# A minibinder against a STAS/SEC14 domain protein from Xanthocytophaga

A phenylalanine on a target helix was the most distinctive residue of this site, with side chains from two binder helices gathered around its ring. The target was a STAS/SEC14 domain-containing protein from Xanthocytophaga, possibly a single domain of it, and the binder was a 73-residue minibinder. No experiment backs the structures or binding outcomes described here; all were computed.

Target sequence: MKILEEKFVNIDYDAASATLIQTWLGFISSENFRSAIDKTVDISREKNVRAIISDTSQLSIVRREDTEYAASVMPELIQNGLKKMAFVLSENAFAQMSVKNFSTQTREKVEENELVKHFTSMELATKWINSVS

Starting binder: QSIREKFKDSFRKEARELAETDDLEDAKEQAELMVSYMSAYGLADEEIEDEFQKAIDEGFTEESIERLIERVQ

In silico complex, binder last:
């Protein structure tokens, strides 16, 4: 089910797995990035979101302040039912460091070492999200 | 492979994204972020300038890239 379709992001929801899939595309302004984060929170209030797959394979670089904004909504996502968040990594080191900043900032706000994991493919991320535990 | 080498390997791809960014303020912000990340992870100013100059020489140049090289100094 398509939730959002923009030049900079696609957001899809799979009700069967209660999974939200974010596909990030290129360089994204702070306004657009934060709007997509706000939309993710809105969906978590309306639907069962137990997992997020964040596909950053085509992501460019994100401001540290914007990854901090994204990290700041993690407590609410967890309160609304989030159990797992998988990143599909880019080969682009700038994008990889942006994801690392988010992960570090999230760890500062929530003590959940098993919440966020990184993968090299959508297939691996999906398998982990769907695993029983 | 060290993080320094990963940034250098990735630079060309990110510079292409920069050259394709239509909005000049977005392009400036993107270039500033590239410099900030490279500097924070151990590239010297001269190394960063060399990477931008290589991109300019290979035709990935935008006017904003040249202005941003000046900011590193």
């Amino acid at each position: 089910m398509k939730i959002l379709e923009e030049k900079f992001v696609n957001i899809d929801y799979d009700a069967a797995s209660a999974t939200l899939i974010q596909t990030w595309l290129g360089f994204i302004s702070s306004e657009n990035f934060r709007s997509a984060i706000d939309k993710t929170v809105d969906i978590s209030r309306e639907k069962n979101v137990r997992a997020i797959i964040s596909d950053t394979s085509q992501l460019s670089i994100v401001r540290r302040e914007d990854t901090e904004y994204a990290a700041s909504v993690m407590p609410e996502l967890i309160q609304n039912g989030l159990k797992k968040m998988a990143f599909v990594l880019s080969e682009n080191a700038f994008a990889q460091m942006s994801v690392k900043n988010f992960s570090t900032q999230t760890r500062e706000k929530v003590e959940e070492n098993e919440l966020v994991k990184h993968f090299t493919s959508m297939e691996l991320a999906t398998k982990w999200i769907n695993s029983v535990s | 492979q060290s993080i320094r080498e990963k940034f250098k390997d990735s630079f060309r791809k990110e510079a292409r994204e920069l050259a394709e960014t239509d909005d000049l303020e977005d392009a400036k912000e993107q270039a500033e972020l590239m410099v900030s990340y490279m500097s924070a992870y151990g590239l010297a100013d001269e190394e960063i300038e060399d990477e931008f100059q290589k991109a300019i020489d290979e035709g990935f140049t935008e006017e904003s890239i040249e202005r941003l090289i000046e900011r590193v100094q």

That phenylalanine, Phe94, formed a nonpolar patch with the target's Ala93, Met97 and Ile61. Target loops added Phe27, Ser60, Arg63 and Asn92. In the starting model, the binder's first helix met this surface through Phe7, Ser10 and Glu14, while its second ran from target Phe27 to Met97. Every substitution was made in the binder, and each design was built on and compared with the best design so far.

## Design 1: serine 10 to tryptophan and serine 36 to glutamine

Serine 10 to tryptophan and serine 36 to glutamine were evaluated together, and the predicted effect on binding was strongly unfavorable. Ser10, in the first helix, had rested against target Asn92, Ala93 and Phe94 and hydrogen-bonded to the Ala93 backbone. Ser36, in the second, had no stable contact. The variant could not be placed reliably on the target. A bulky indole in place of a snug hydroxyl was the likelier cause, though it was not tested alone. Both substitutions were dropped.

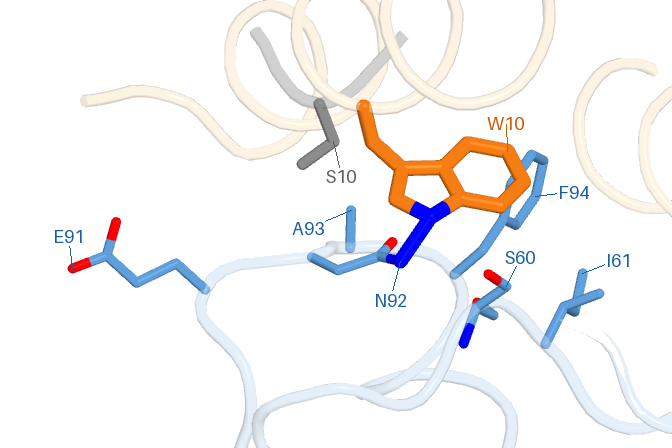
Serine 10 to tryptophan near target Asn92, Ala93 and Phe94, with the old side chain in gray, the new one in orange and target residues in blue. Dashes in these pictures mark polar contacts in a single prediction; the text counts only contacts that most of the models share.

## Design 2: phenylalanine 11 to tyrosine and methionine 34 to lysine

Taken as a pair, phenylalanine 11 to tyrosine and methionine 34 to lysine appeared to disfavor binding in the prediction. Met34, in the second helix, had lain against target Phe94, which Phe11 only grazed from the first. No dependable binding arrangement emerged. Both substitutions brought polar groups toward a nonpolar patch, so either could have been responsible, and neither was kept.

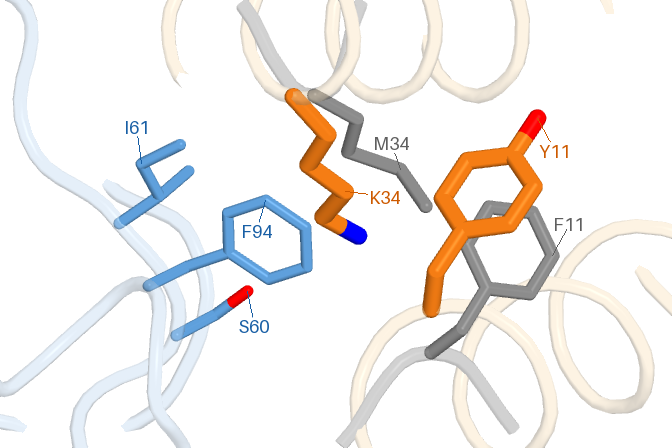
Methionine 34 to lysine and phenylalanine 11 to tyrosine, with target Ser60, Ile61 and Phe94.

## Design 3: methionine 34 to tryptophan

As far as predicted binding went, methionine 34 to tryptophan was detrimental. Where methionine had touched target Phe94, tryptophan left the binder's position uncertain. Hydrophobicity alone was evidently not enough, and the space probably suited a slim, flexible chain better than a rigid double ring. Met34 stayed.

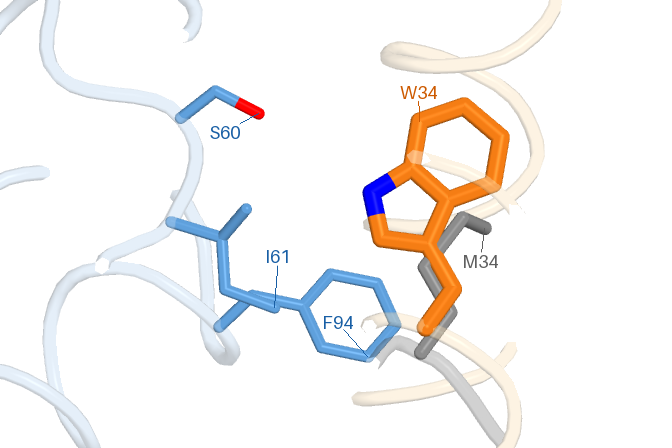
Methionine 34 to tryptophan beside target Ser60, Ile61 and Phe94.

## Design 4: serine 10 to arginine and tyrosine 41 to arginine

In the modelled complex, serine 10 to arginine with tyrosine 41 to arginine reduced affinity sharply. Ser10 had bonded to the target's Ala93 backbone, and Tyr41, late in the second helix, had covered target Met97. The variant found no well-defined placement. Long, charged side chains plausibly suited neither spot, and a large residue at position 10 had again accompanied a large loss. The starting binder remained the best design so far.

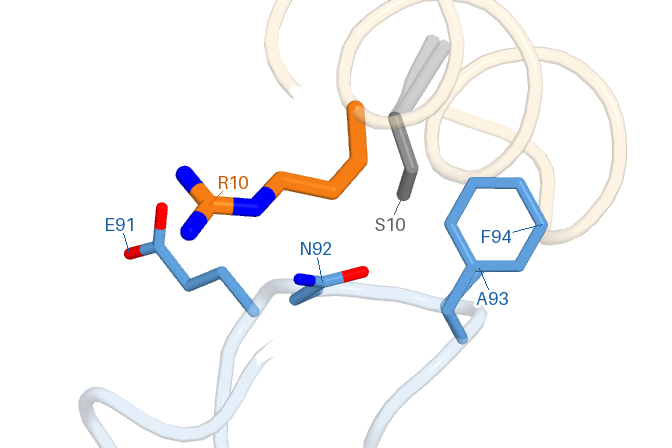
Serine 10 to arginine near target Glu91, Asn92, Ala93 and Phe94.

## Design 5: alanine 19 to valine and isoleucine 69 to valine

With alanine 19 to valine and isoleucine 69 to valine, predicted binding improved. Neither position 19, in a loop, nor position 69, in the fourth helix, held a stable target contact before or after, so the contacts did not explain the gain. An effect on the binder's own fold was possible. Both valines were carried forward.

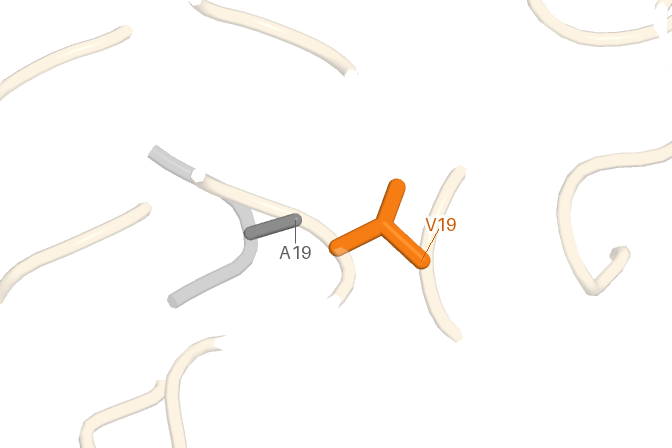
Alanine 19 to valine, with no target residue near enough to be drawn.

## Design 6: tyrosine 37 to methionine

Tyrosine 37 to methionine was assessed next, and the computed call on binding was favorable. From the second helix, Tyr37 had contacted target Ile61, Phe94 and Met97 and hydrogen-bonded to the Val62 backbone. Methionine kept the nonpolar contacts and gave up that bond, and binder Gln30 also lost its hydrogen bond to target Ser60. Nonpolar fit therefore seemed to matter more here than the tyrosine hydroxyl. Met37 was retained.

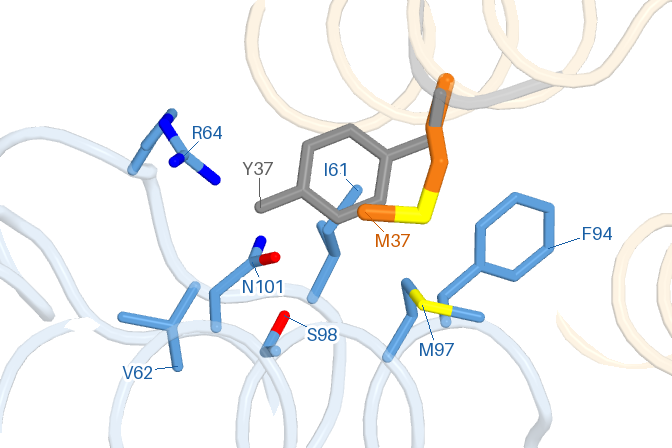
Tyrosine 37 to methionine among target Ile61, Val62, Phe94 and Met97.

## Design 7: aspartate 26 to asparagine and leucine 33 to tyrosine

Taken together, aspartate 26 to asparagine and leucine 33 to tyrosine appeared neutral for predicted binding. Both second-helix positions kept their target partners: Phe27 for position 26, and Phe27, Ile61 and Arg63 for position 33. Binder Gln30 and Tyr41 gained hydrogen bonds to target Ser60 and Asn101, respectively, while binder Glu29 lost its salt bridge to Arg63. These shifts may have cancelled out. The pair was not adopted.

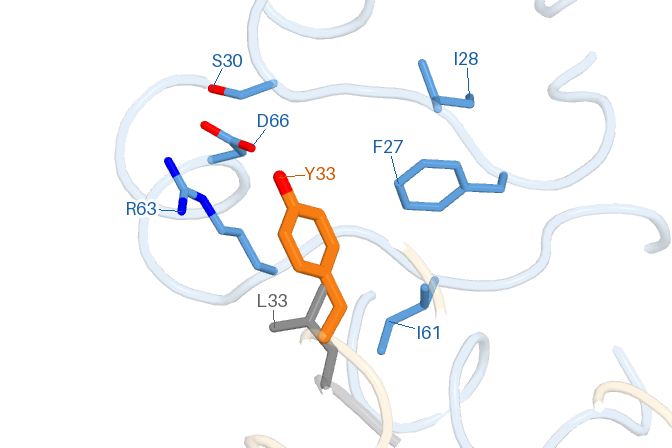
Leucine 33 to tyrosine near target Phe27, Ile61 and Arg63.

## Design 8: arginine 67 to alanine

For binding to the target, arginine 67 to alanine was predicted to be neutral. This fourth-helix position made no lasting target contact with either side chain, consistent with the lack of effect. Arg67 was left in place.

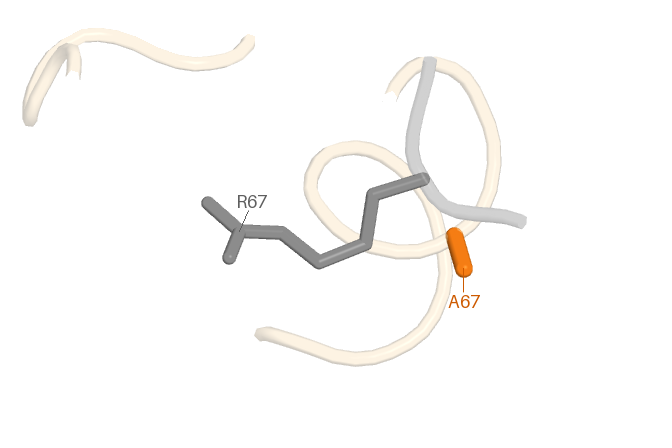
Arginine 67 to alanine, too far from the target for any of its residues to be drawn.

## Design 9: glutamate 29 to leucine

For the binder in complex with the target, glutamate 29 to leucine was computed to be affinity-neutral. Glu29, in the second helix, had leaned on target Phe27 and formed a salt bridge with Arg63. Leucine kept only the ring contact. The salt bridge thus seemed dispensable, perhaps because water competes for exposed charges or because leucine's packing compensated. Glu29 stayed.

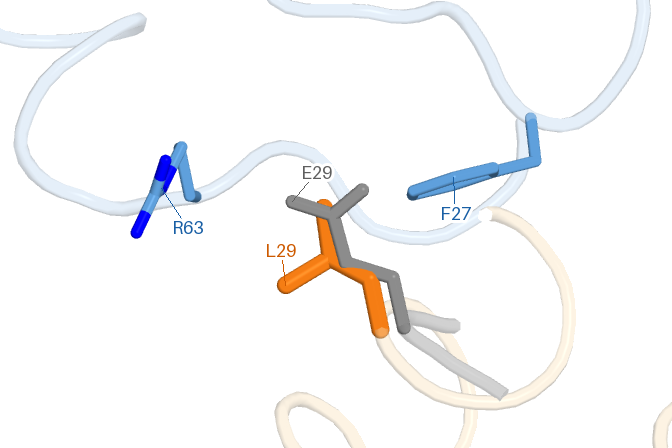
Glutamate 29 to leucine beside target Phe27 and Arg63.

## Design 10: glutamate 29 to lysine and methionine 34 to lysine

With glutamate 29 to lysine and methionine 34 to lysine, predicted binding weakened greatly. Glu29 had paired with target Arg63, and Met34 by then touched both Ile61 and Phe94. The variant's position on the target was unresolved. Lys29 could have repelled the arginine, and Lys34 could have pushed a charge into the nonpolar patch, but their effects could not be separated. Both were discarded.

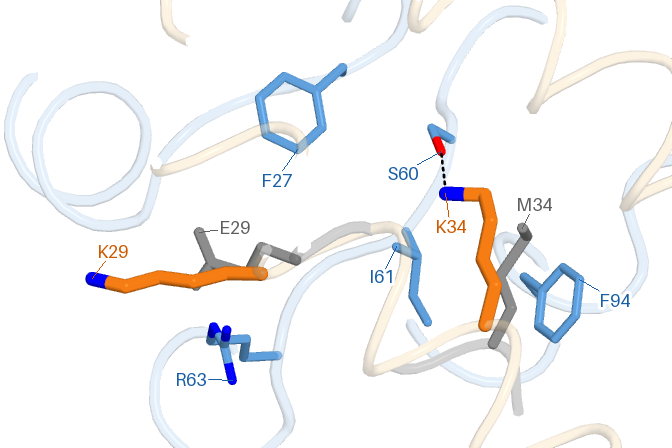
Methionine 34 to lysine and glutamate 29 to lysine, with target Phe27, Ile61, Arg63 and Phe94.

## Design 11: glutamate 29 to tyrosine and tyrosine 41 to alanine

Glutamate 29 to tyrosine and tyrosine 41 to alanine were evaluated jointly, and the binding prediction was strongly unfavorable. Glu29 had met target Phe27 and Arg63, and Tyr41 had met Met97; the variant gave no trustworthy complex. Since design 9 had tolerated losing the salt bridge, crowding by Tyr29 or lost cover over Met97 seemed likelier causes. Neither substitution went forward.

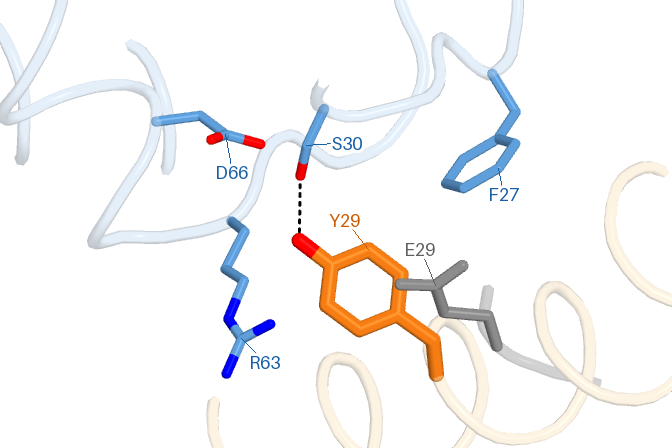
Glutamate 29 to tyrosine near target Phe27, Ser30, Arg63 and Asp66.

## Design 12: aspartate 26 to tryptophan and methionine 37 to phenylalanine

In combination, aspartate 26 to tryptophan and methionine 37 to phenylalanine appeared binding-neutral in the model. Trp26 reached beyond target Phe27 to Ile28 and Ser29, and Phe37 kept methionine's contacts with Ile61, Phe94 and Met97. Binder Lys6 gained a hydrogen bond to target Gln96, and binder Glu14 met Phe27 and Ser60. However, binder Glu29 and Leu33 left Phe27, and the salt bridge to Arg63 disappeared. Contacts seemed to have been traded without net benefit, and the pair was set aside.

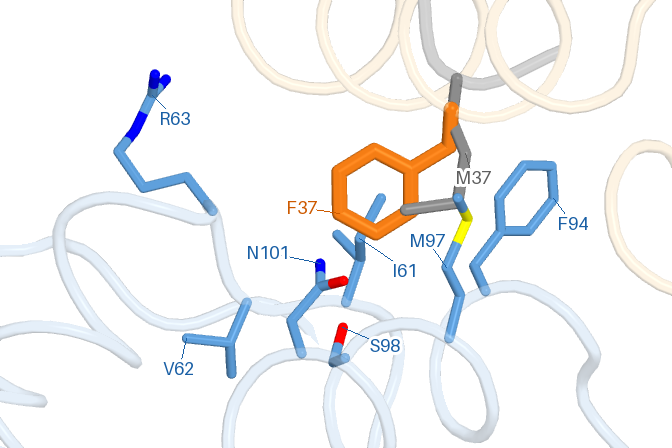
Methionine 37 to phenylalanine among target Ile61, Phe94 and Met97.

## Design 13: phenylalanine 7 to leucine

As far as binding the target went, phenylalanine 7 to leucine was predicted to be beneficial. Both side chains sat against target Ala93 and Phe94 from the first helix, and the only other change was that binder Ser10 lost touch with Asn92. The contacts offered no clear explanation, although the smaller leucine may have fitted more easily. Leu7 was kept.

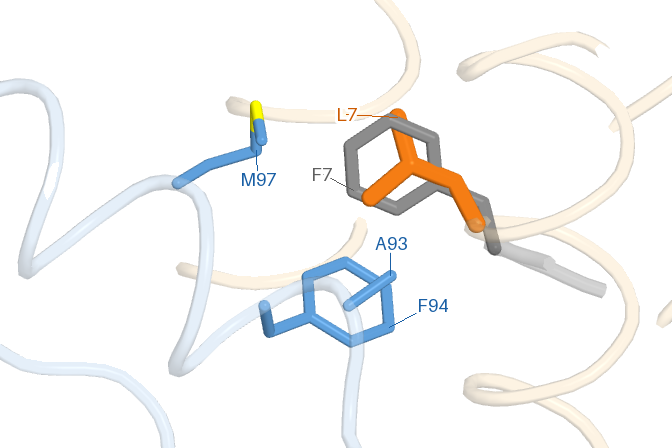
Phenylalanine 7 to leucine facing target Ala93, Phe94 and Met97.

## Design 14: glutamine 30 to glutamate and isoleucine 48 to leucine

In the complex, glutamine 30 to glutamate with isoleucine 48 to leucine was expected to enhance affinity. Glu30, in the second helix, kept glutamine's contact with target Phe27 and added a hydrogen bond to Ser60. Binder Glu14 lost its own bond to Ser60 and settled against Asn92, while binder Met34 lost contact with Ile61. Position 48, in the third helix, had no stable target contact either way. A carboxylate is a good acceptor for a serine hydroxyl, but the gain could not be assigned to Glu30 alone. Both substitutions were carried forward.

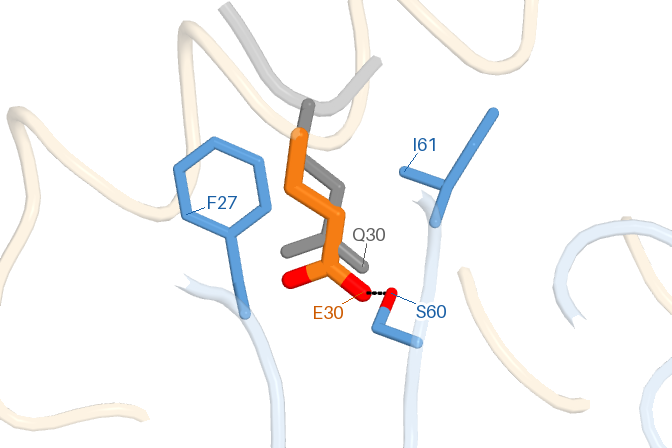
Glutamine 30 to glutamate near target Phe27, Ser60 and Ile61.

## Design 15: alanine 40 to glutamate

With alanine 40 to glutamate, predicted binding held steady. Ala40, in the second helix, had made no regular target contact, and glutamate only brushed Arg64. The opposite charges apparently met too loosely to help, and the best design so far was unchanged.

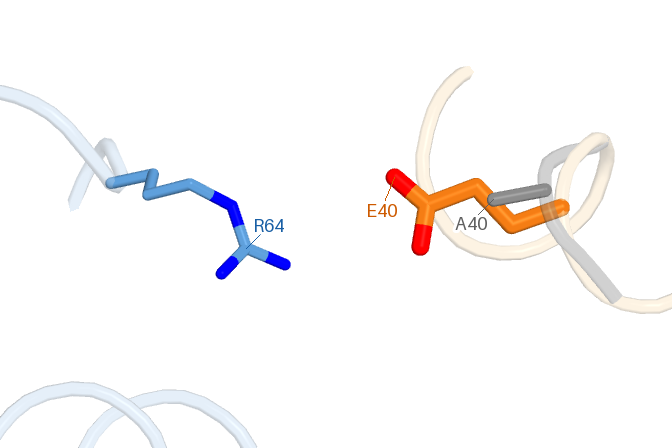
Alanine 40 to glutamate near target Arg64.

## Design 16: alanine 40 to glutamate and aspartate 45 to serine

Alanine 40 to glutamate was evaluated with aspartate 45 to serine, and the predicted effect on binding was favorable. Glu40 now formed a salt bridge with target Arg64, and binder Met34 regained Ile61. Loop position 45 had no stable target contact before or after. Comparison with design 15 showed that Ser45 mattered, at least alongside Glu40. Removing a nearby negative charge or altering the loop may have let the glutamate settle. Both were retained.

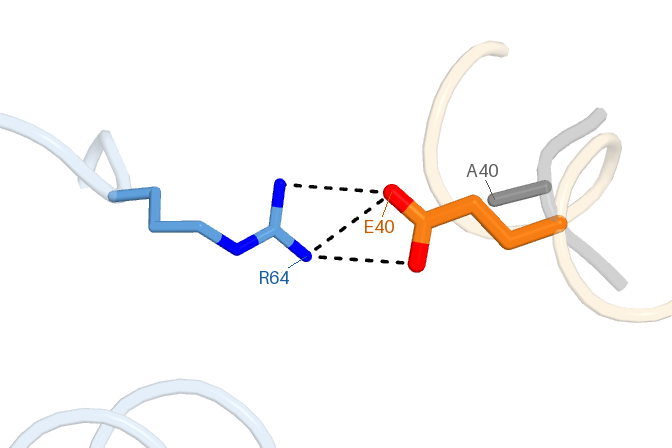
Alanine 40 to glutamate, shown with target Arg64.

## Design 17: phenylalanine 11 to valine

Taken on its own, phenylalanine 11 to valine appeared to disfavor predicted binding strongly. Valine still touched target Phe94, but binder Ile3 lost Met97, Glu14 lost packing against Asn92, and Met34 lost Ile61. Binder Glu14 gained Phe94 and a hydrogen bond to Ser60, and Tyr41 met Met97, evidently without compensating. The scattered changes suggested that the Phe11 ring had helped hold the helices in position. Valine is also a poorer helix former. Phe11 stayed.

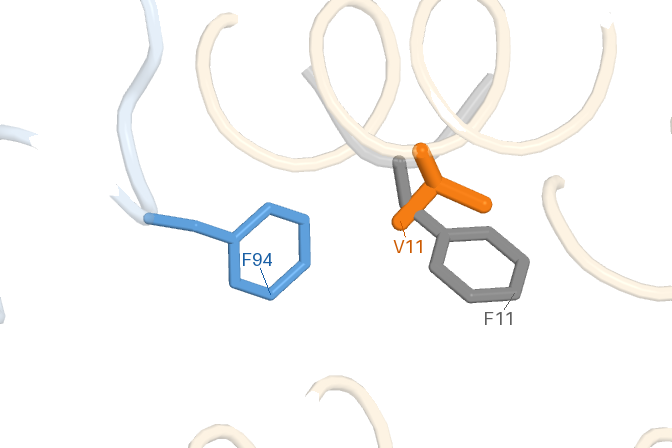
Phenylalanine 11 to valine beside target Phe94.

## The final design

Design 16 was the best overall, with a confidently modelled interface and far better predicted binding than the start. It carried Leu7, Val19, Glu30, Met37, Glu40, Ser45, Leu48 and Val69.

Final binder: QSIREKLKDSFRKEARELVETDDLEDAKEEAELMVSMMSEYGLASEELEDEFQKAIDEGFTEESIERLVERVQ

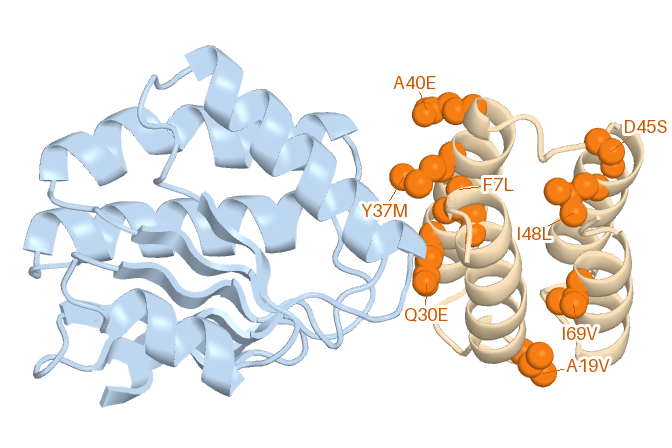
The whole final complex, with the target in pale blue, the binder in pale orange and side chains differing from the start as orange spheres.

## What the target wants from a binder

The predictions favored nonpolar side chains around target Phe94, supplied by binder Leu7, Phe11, Met34, Met37 and Met38, with Ile3 and Leu33 extending the cover to Met97 and Phe27. Size mattered by position: leucine was preferred to phenylalanine at 7, phenylalanine to valine at 11, methionine to tryptophan at 34, and methionine to tyrosine at 37, where phenylalanine seemed tolerable.

Around that patch, the favored design used a small serine at 10 to bond to the target's Ala93 backbone, and glutamates at 14, 30 and 40 to meet Asn92, Ser60 and Arg64. Glu40 helped only in the company of Ser45. Positions 26 and 29, beside target Phe27, were more permissive, and the salt bridge to Arg63 appeared optional.

The predictions argued against shrinking Phe11 to valine or enlarging Met34 to tryptophan. On evidence from paired substitutions only, they also discouraged bulky residues at 10, lysine at 34, lysine or tyrosine at 29, and arginine or alanine in place of Tyr41.